# A minibinder against a mycobacterial cyclophilin-like fold protein

A tryptophan sat in a loop of our target, a cyclophilin-like fold protein from Mycobacteriaceae, with a tyrosine and an asparagine on either side.

The target sequence: MTRPVRALQIACSAMLVAACVAPAGRSDTPAPPLRLRVVIGDTTLTGRLFDNATARDLASQLPMTLTFGDLHGVEKGAPLPRKLSVDGMPAGDDPQVGDLGYWAPDGNLVLYYGDVAYWNGIMRIGHLDGDMDALATLSGDFSATVELVG

The starting binder, a helical miniprotein of 71 residues: RRLRRPRTPAERRERARRLSRAAAAYFNGRPSLPLDPDEEEFLAEFIEYLRGFSPSERARGISAMWAFLEQ

The two are predicted to dock like this:
Amino acid sequence: MTRPVRALQIACSAMLVAACVAPAGRSDTPAPPLRLRVVIGDTTLTGRLFDNATARDLASQLPMTLTFGDLHGVEKGAPLPRKLSVDGMPAGDDPQVGDLGYWAPDGNLVLYYGDVAYWNGIMRIGHLDGDMDALATLSGDFSATVELVG
Amino acid sequence: RRLRRPRTPAERRERARRLSRAAAAYFNGRPSLPLDPDEEEFLAEFIEYLRGFSPSERARGISAMWAFLEQ
């Protein structure tokens, strides 16, 4: 019943301080805003990626063809082959209609086309241009190719 | 106690939205908008039902409640 495991937790906190020093350098040239497209059959949605770690990790793996499914008429989600980095991301977010997101608990890429509440684990990573009517009219699962535009 | 019945589909959607956001706010430690007393009682029971679930299961449960309340 009496275990000193909690003392080791304090020592792990010291290692977190050292990790914070490592990213202080601005090692990379600031990249221009990345643009992407989501191609669904004959429909193409275009948008931009935000400048954050989760968006950059996604971009490093594009292009990808993914299978999207609907969640309650407000979002389309697709499992990614691996989880993305969430370094420096807030605990969660309240996405806007048109946002591209990442649902960290399940490792899903998400296209938001309806009203969704704040959730811990939602990472906002980009935004799609125009209205989301094309997403709202899709039924069932669909395949889409996600790729950078330049 | 029973939820008061809204008269229109728009009123049902608004109630469903309010309750869904309140449930999400609870599990994410965020403030929520005021609810009517019958809505607060319904929400309290629903939160207890979801308390043992994972974050993803809670999100799916809230979506199912939304669909139910819109009918």

That tryptophan was target Trp119. Every structure and binding outcome here was computed from models of the complex, and none was measured. Each step mutated the binder's working design, the best so far, and was compared with it.

## Around Trp119

Step 1 was Ala59→Trp, in the third helix of a binder that had no reliable pose to show contacts. The mutation was expected to help greatly, and it became the working design. Trp59 lay against target Leu71, Val74 and Trp119, probably supplying nonpolar surface that alanine lacked.

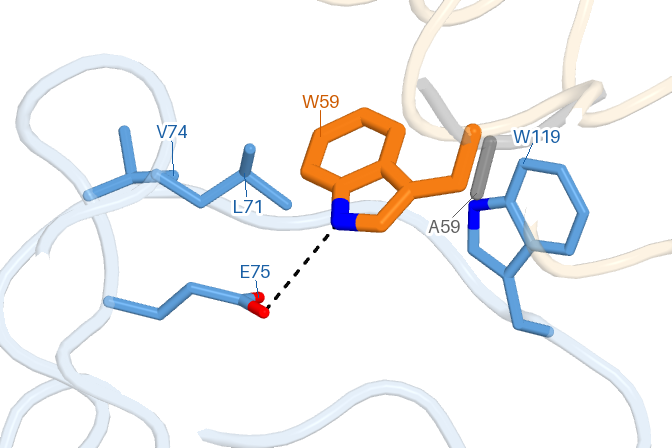
Ala59→Trp near target Leu71, Val74, Glu75 and Trp119, with the old side chain gray, the new one orange and target residues blue. Each close-up shows one of several predicted models, with close polar atoms joined by dashes; the text follows the consensus of the predictions, so the two can differ.

Step 2 tried Asn28→Asp in the first helix. The asparagine touched target Tyr118 and Trp119 and hydrogen-bonded to the backbone of Tyr118 and Asn120. The change was expected to hurt badly and was dropped. No dependable pose remained, perhaps because aspartate lacks the amide that donates hydrogen bonds to backbone carbonyls.

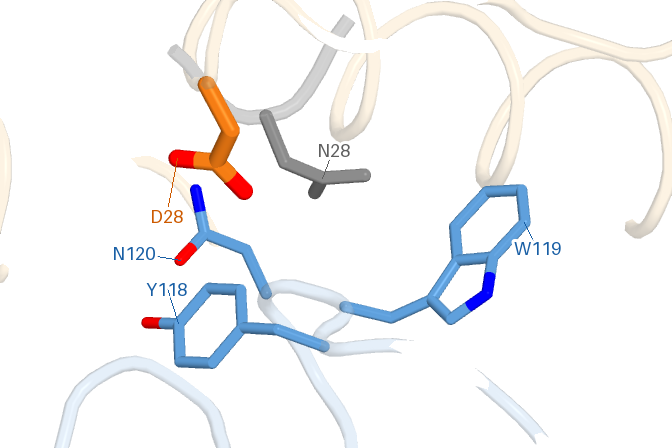
Asn28→Asp beside target Tyr118, Trp119 and Asn120.

In step 3, Ile62→Met replaced a third-helix residue resting on target Trp119. This too was expected to hurt greatly, and isoleucine stayed. The model lost its defined pose, suggesting that a flexible methionine could not stand in for the compact, branched shape.

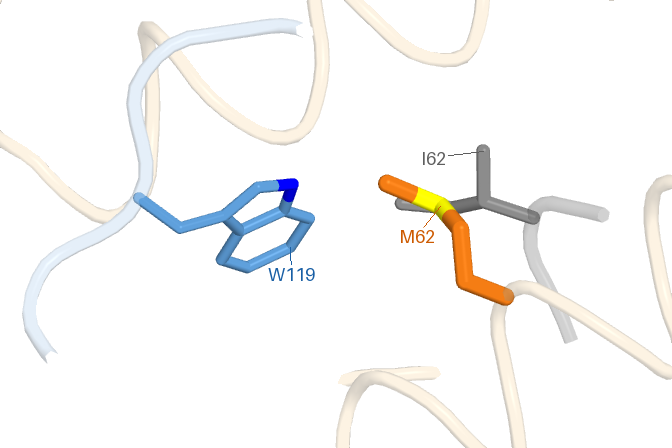
Ile62→Met beside target Trp119.

## The third helix and the target's strands

Step 4 combined Trp59→Val with Ser63→Asp. Trp59 covered target Leu71, Val74 and Trp119, while Ser63 touched Leu71 and His72, with a backbone hydrogen bond to the latter. The pair was expected to hurt severely and was discarded. Val59 met Trp103 and Trp119, and Asp63 kept its His72 contacts, but neither reached Leu71. Lost nonpolar coverage may have mattered, though neither mutation was tested alone.

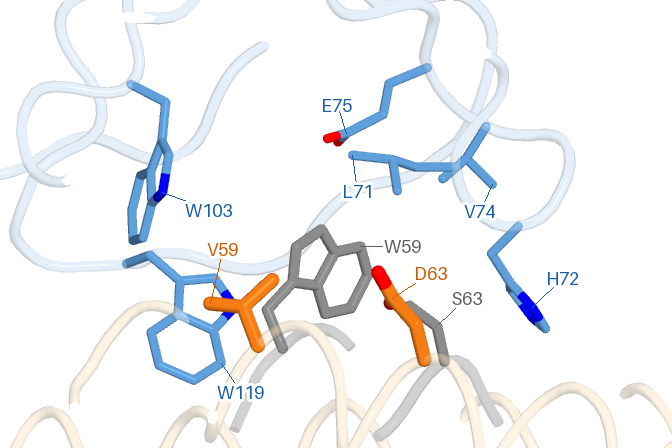
Trp59→Val and Ser63→Asp among target Leu71, His72, Val74, Trp103 and Trp119.

Step 5 paired Arg51→Glu, at a second-helix position without steady target contact, with Trp59→Arg, again replacing the ring on Leu71, Val74 and Trp119. Together they were expected to help, and both were kept. Glu51 made no lasting contact, while Arg59 formed a salt bridge with target Glu75 and lay against Trp103 and Trp119. Arginine can pack against rings while pairing with an acid, a plausible benefit that could not be separated from Glu51's effect.

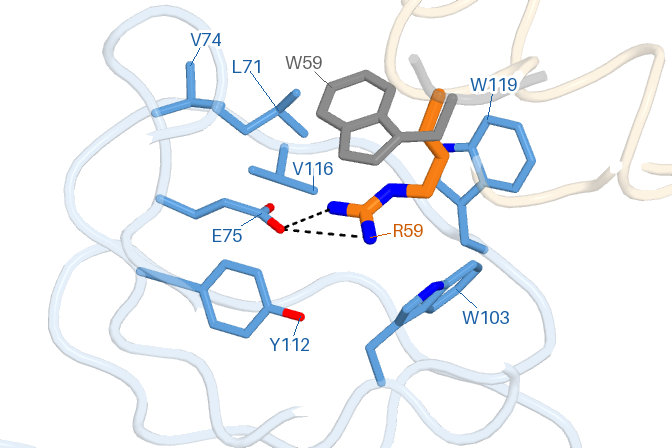
Trp59→Arg near target Glu75, Trp103 and Trp119.

## The first helix and the loop from Asp115 to Asn120

Step 6, Glu14→Arg, changed a first-helix residue with no stable target contact. It was expected to help and joined the working design. Arg14 made no steady contact either, so direct interactions did not explain the gain. Extra positive charge may have suited this acidic site at a distance.

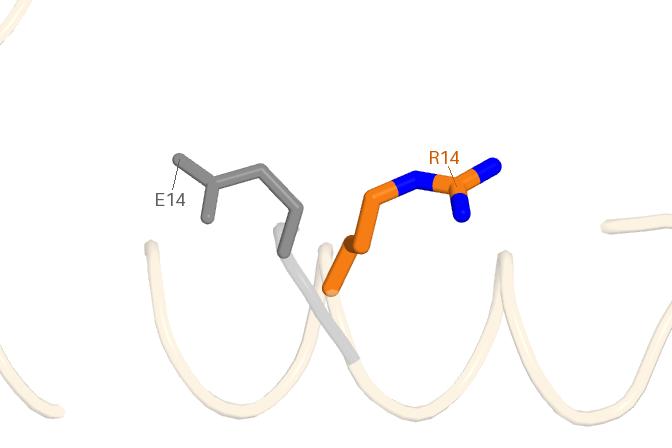
Glu14→Arg, with no target residue close enough to draw.

Step 7 brought Ala24→Arg and Asn28→Ala. First-helix Ala24 sat against target Trp119, and Asn28 held the surrounding backbone. The combination was expected to hurt greatly and was rejected. It gave no reliable pose; crowding at 24, lost hydrogen bonds at 28, or both could have been responsible.

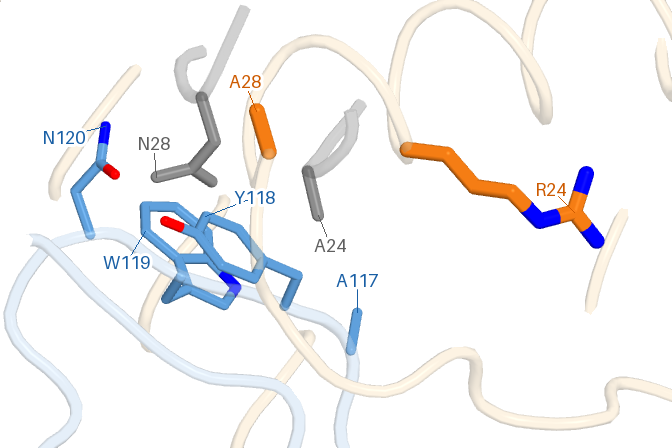
Ala24→Arg and Asn28→Ala, laid onto the earlier design's pose, near target Tyr118, Trp119 and Asn120.

In step 8, Arg21→Leu replaced a first-helix residue that formed a salt bridge with target Asp115 and touched Ala117. The mutation was expected to hurt, so arginine remained. Leucine still met Ala117, which pointed to the missing charge pair as the likely cost.

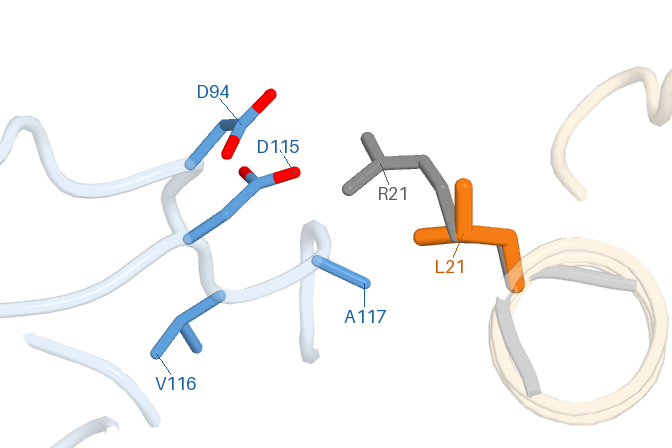
Arg21→Leu near target Asp94, Asp115 and Ala117.

Step 9 was Asn28→Thr, at the residue bonded to the backbone of target Tyr118 and Asn120. It was expected to hurt badly and was set aside. Threonine still touched Tyr118 and Trp119 but made neither hydrogen bond, and binder Pro55 left target Trp103. Packing alone apparently could not replace the amide.

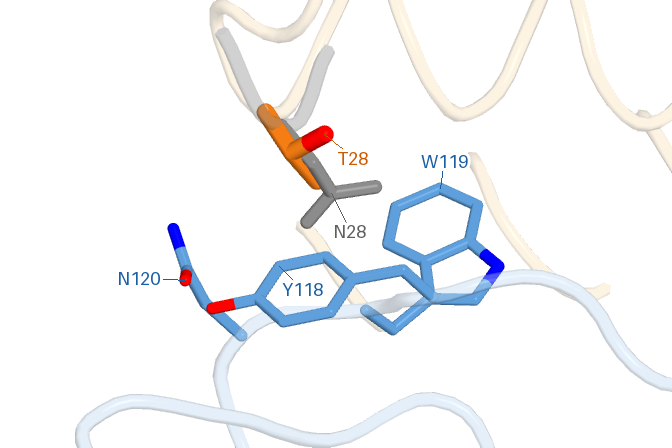
Asn28→Thr beside target Tyr118, Trp119 and Asn120.

## The flanks of the site and the binder's frame

Step 10 joined Arg17→Lys and Ser63→Tyr. First-helix Arg17 paired with target Asp115, and Ser63 touched Leu71. The two were expected to make little difference, and the working design stood. Lys17 preserved the salt bridge, while Tyr63 met Leu71 and His72 and hydrogen-bonded to Glu75. Binder Pro55 and Ser56 lost target Trp103, so gains and losses may have cancelled.

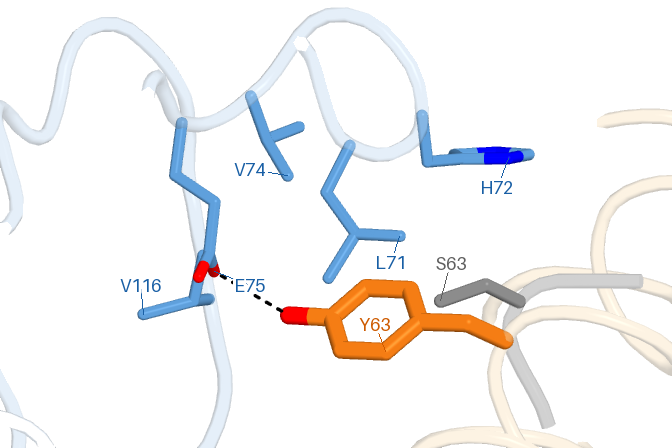
Ser63→Tyr near target Leu71, His72 and Glu75.

Step 11 made Ser20→Ala in the first helix and Ile47→Val in the second, neither in steady contact with the target. The pair was expected to help and was carried forward. The new residues also stayed off the target, but contacts shifted elsewhere. Binder Arg21 gained a hydrogen bond to the Val116 backbone, Asn28 lost its Tyr118 backbone bond and settled against Asn120, and Ala64 replaced Trp66 on His72, while Pro55 left Trp103. The helices may have sat differently, though neither mutation could be credited alone.

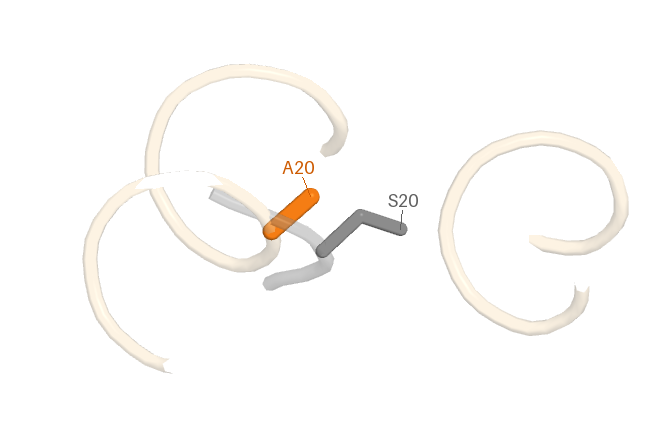
Ser20→Ala, with no target residue near enough to show.

## The side chains facing Tyr118 and Trp119

Step 12 tried Ala24→Ile with Asn28→Gly. Ala24 rested on target Trp119, and Asn28 touched Tyr118 through Asn120, hydrogen-bonding to Asn120. These were expected to hurt greatly and were dropped. No trustworthy pose emerged. Added bulk and a lost amide were both plausible causes, and glycine also tends to loosen helices.

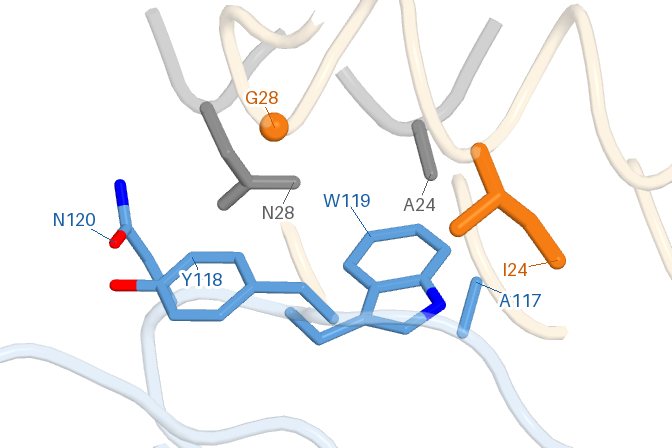
Ala24→Ile and Asn28→Gly near target Tyr118, Trp119 and Asn120.

In step 13, Ala24→Met came with Arg30→Phe, replacing the alanine on target Trp119 and a loop arginine lying against Tyr118. The variant was expected to hurt severely and was not kept. It had no settled pose, leaving the two effects entangled.

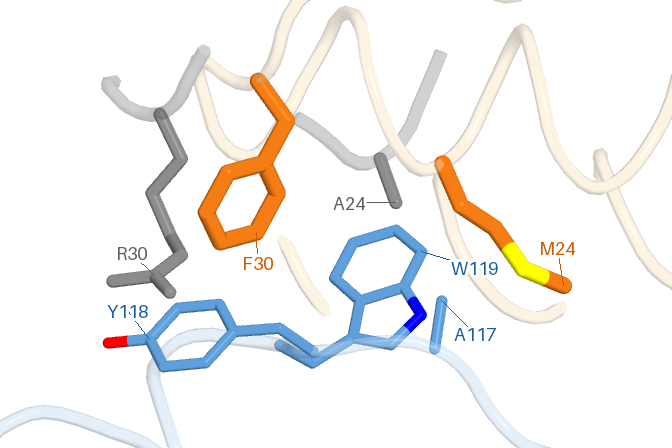
Ala24→Met and Arg30→Phe near target Tyr118 and Trp119.

Step 14 changed only the alanine against target Trp119, with Ala24→Gln. It was expected to hurt greatly, and alanine stayed. Glutamine still touched the ring, but binder Phe27 lost Trp119, and Arg21 lost its salt bridge with Asp94 and its bond to Val116. Despite some contacts gained elsewhere, the larger side chain seemed to displace the first helix, a reading consistent with the other substitutions here.

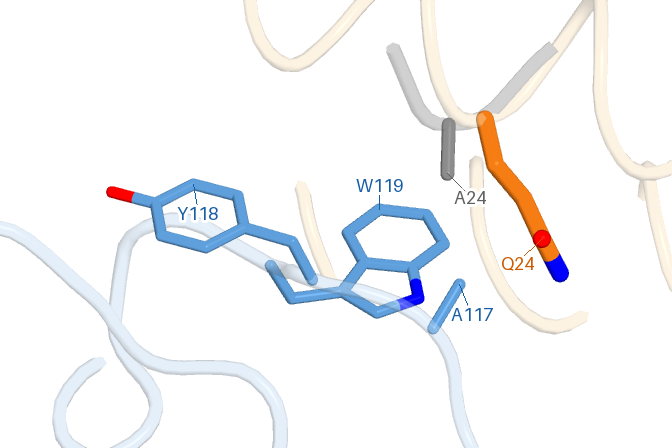
Ala24→Gln near target Ala117, Tyr118 and Trp119.

## The arginines and the target's aromatic loop

Step 15, Arg58→Met, altered a third-helix residue lying on target Trp119. The swap was expected to hurt and was rejected. Methionine kept that contact, but binder Arg60 lost its salt bridge with Asp106, and Ala64 left His72. Arginine may have helped position the helix, although the local contact did not show how.

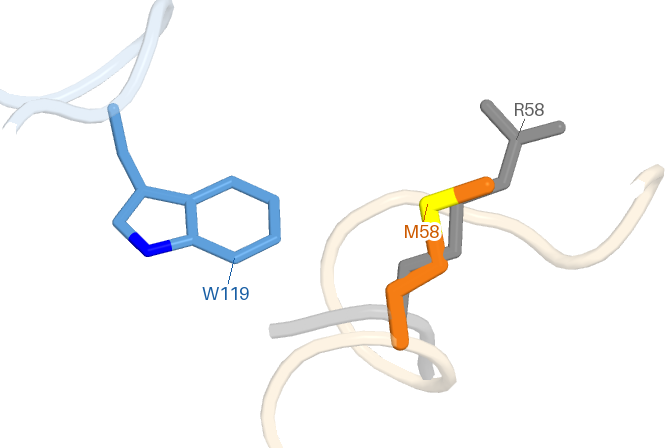
Arg58→Met beside target Trp119.

Step 16 was Arg21→Gln. The arginine now paired with target Asp94 and Asp115, bonded to the Val116 backbone and touched Ala117. Losing it was expected to hurt, so it was retained. Glutamine only grazed Asp115, and other contacts rearranged. As with leucine, a neutral side chain seemed a poor match for these acids.

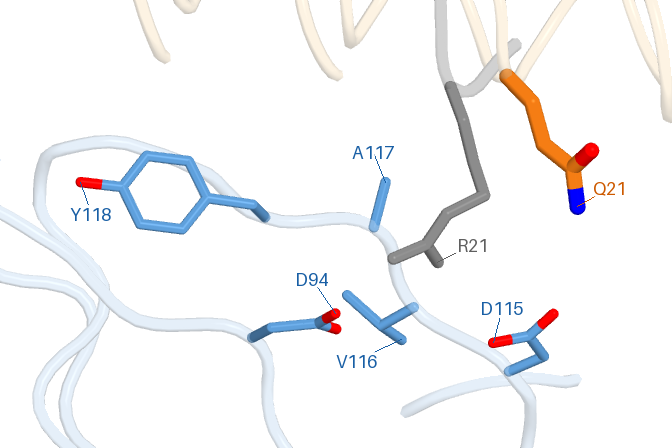
Arg21→Gln near target Asp94, Asp115, Val116 and Ala117.

Step 17 combined Ala24→Lys and Phe27→Ile, both first-helix positions against target Trp119. The pair was expected to hurt badly and was discarded. Both new residues reached the ring, but binder Arg21 lost Asp94, Val116 and Ala117. The resemblance to Gln24 suggested crowding, with Ile27's share unknown.

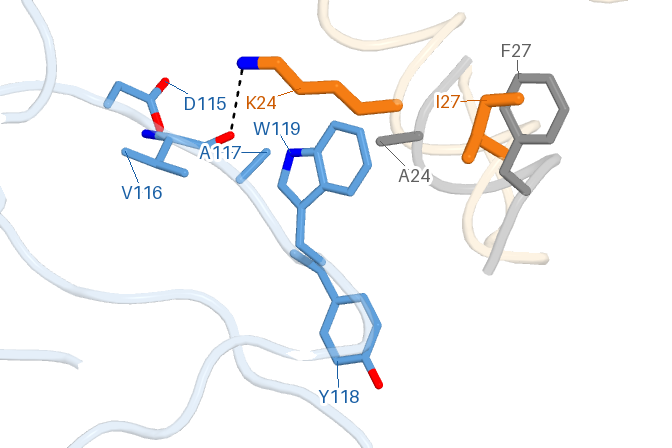
Ala24→Lys and Phe27→Ile near target Val116, Ala117 and Trp119.

Step 18 paired Asn28→Tyr with Arg30→Lys, replacing the amide bonded to target Asn120 and the arginine on Tyr118. They were expected to hurt greatly and were left out. No credible pose remained. Losing the amide fitted the earlier results, though lysine may have contributed.

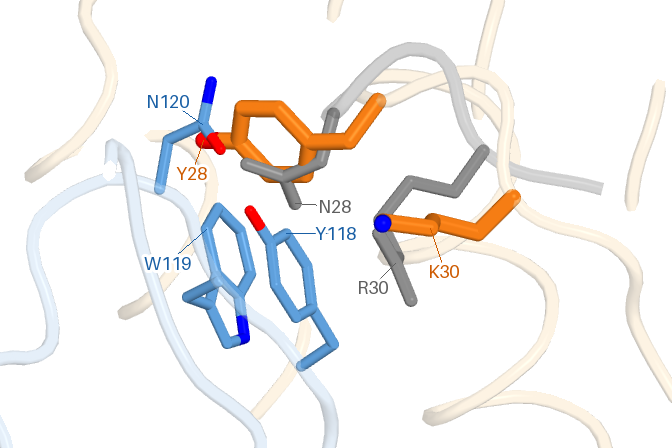
Asn28→Tyr and Arg30→Lys near target Tyr118, Trp119 and Asn120.

## What the target asked of a binder

The best design was that of step 11, with Arg14, Ala20, Val47, Glu51 and Arg59. It had a confidently modelled interface and was predicted to bind far better than the start.

Its sequence: RRLRRPRTPAERRRRARRLARAAAAYFNGRPSLPLDPDEEEFLAEFVEYLEGFSPSERRRGISAMWAFLEQ

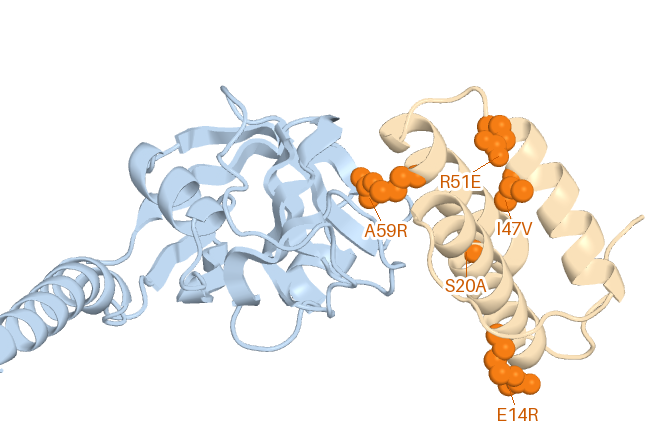
The final complex, with the target pale blue, the binder pale orange and side chains that differ from the start as orange spheres.

The predictions favored enclosing target Trp119 with binder Ala24, Phe27, Asn28, Arg58, Arg59 and Ile62. They called for a small side chain at 24, an asparagine at 28 to hydrogen-bond with the loop, and branched isoleucine over methionine at 62. Position 59 did well with a large side chain, tryptophan or, alongside Glu51, an arginine reaching Glu75.

Around that center, the models favored positive charge: binder Arg21 facing target Asp94 and Asp115, a basic residue at 17 facing Asp115, and Arg14 farther away. Arg60 also paired with Asp106, though it was never varied. The changes to avoid, on these predictions, were enlarging Ala24, replacing Asn28 or Ile62, and trading Arg21 or Arg58 for a neutral side chain.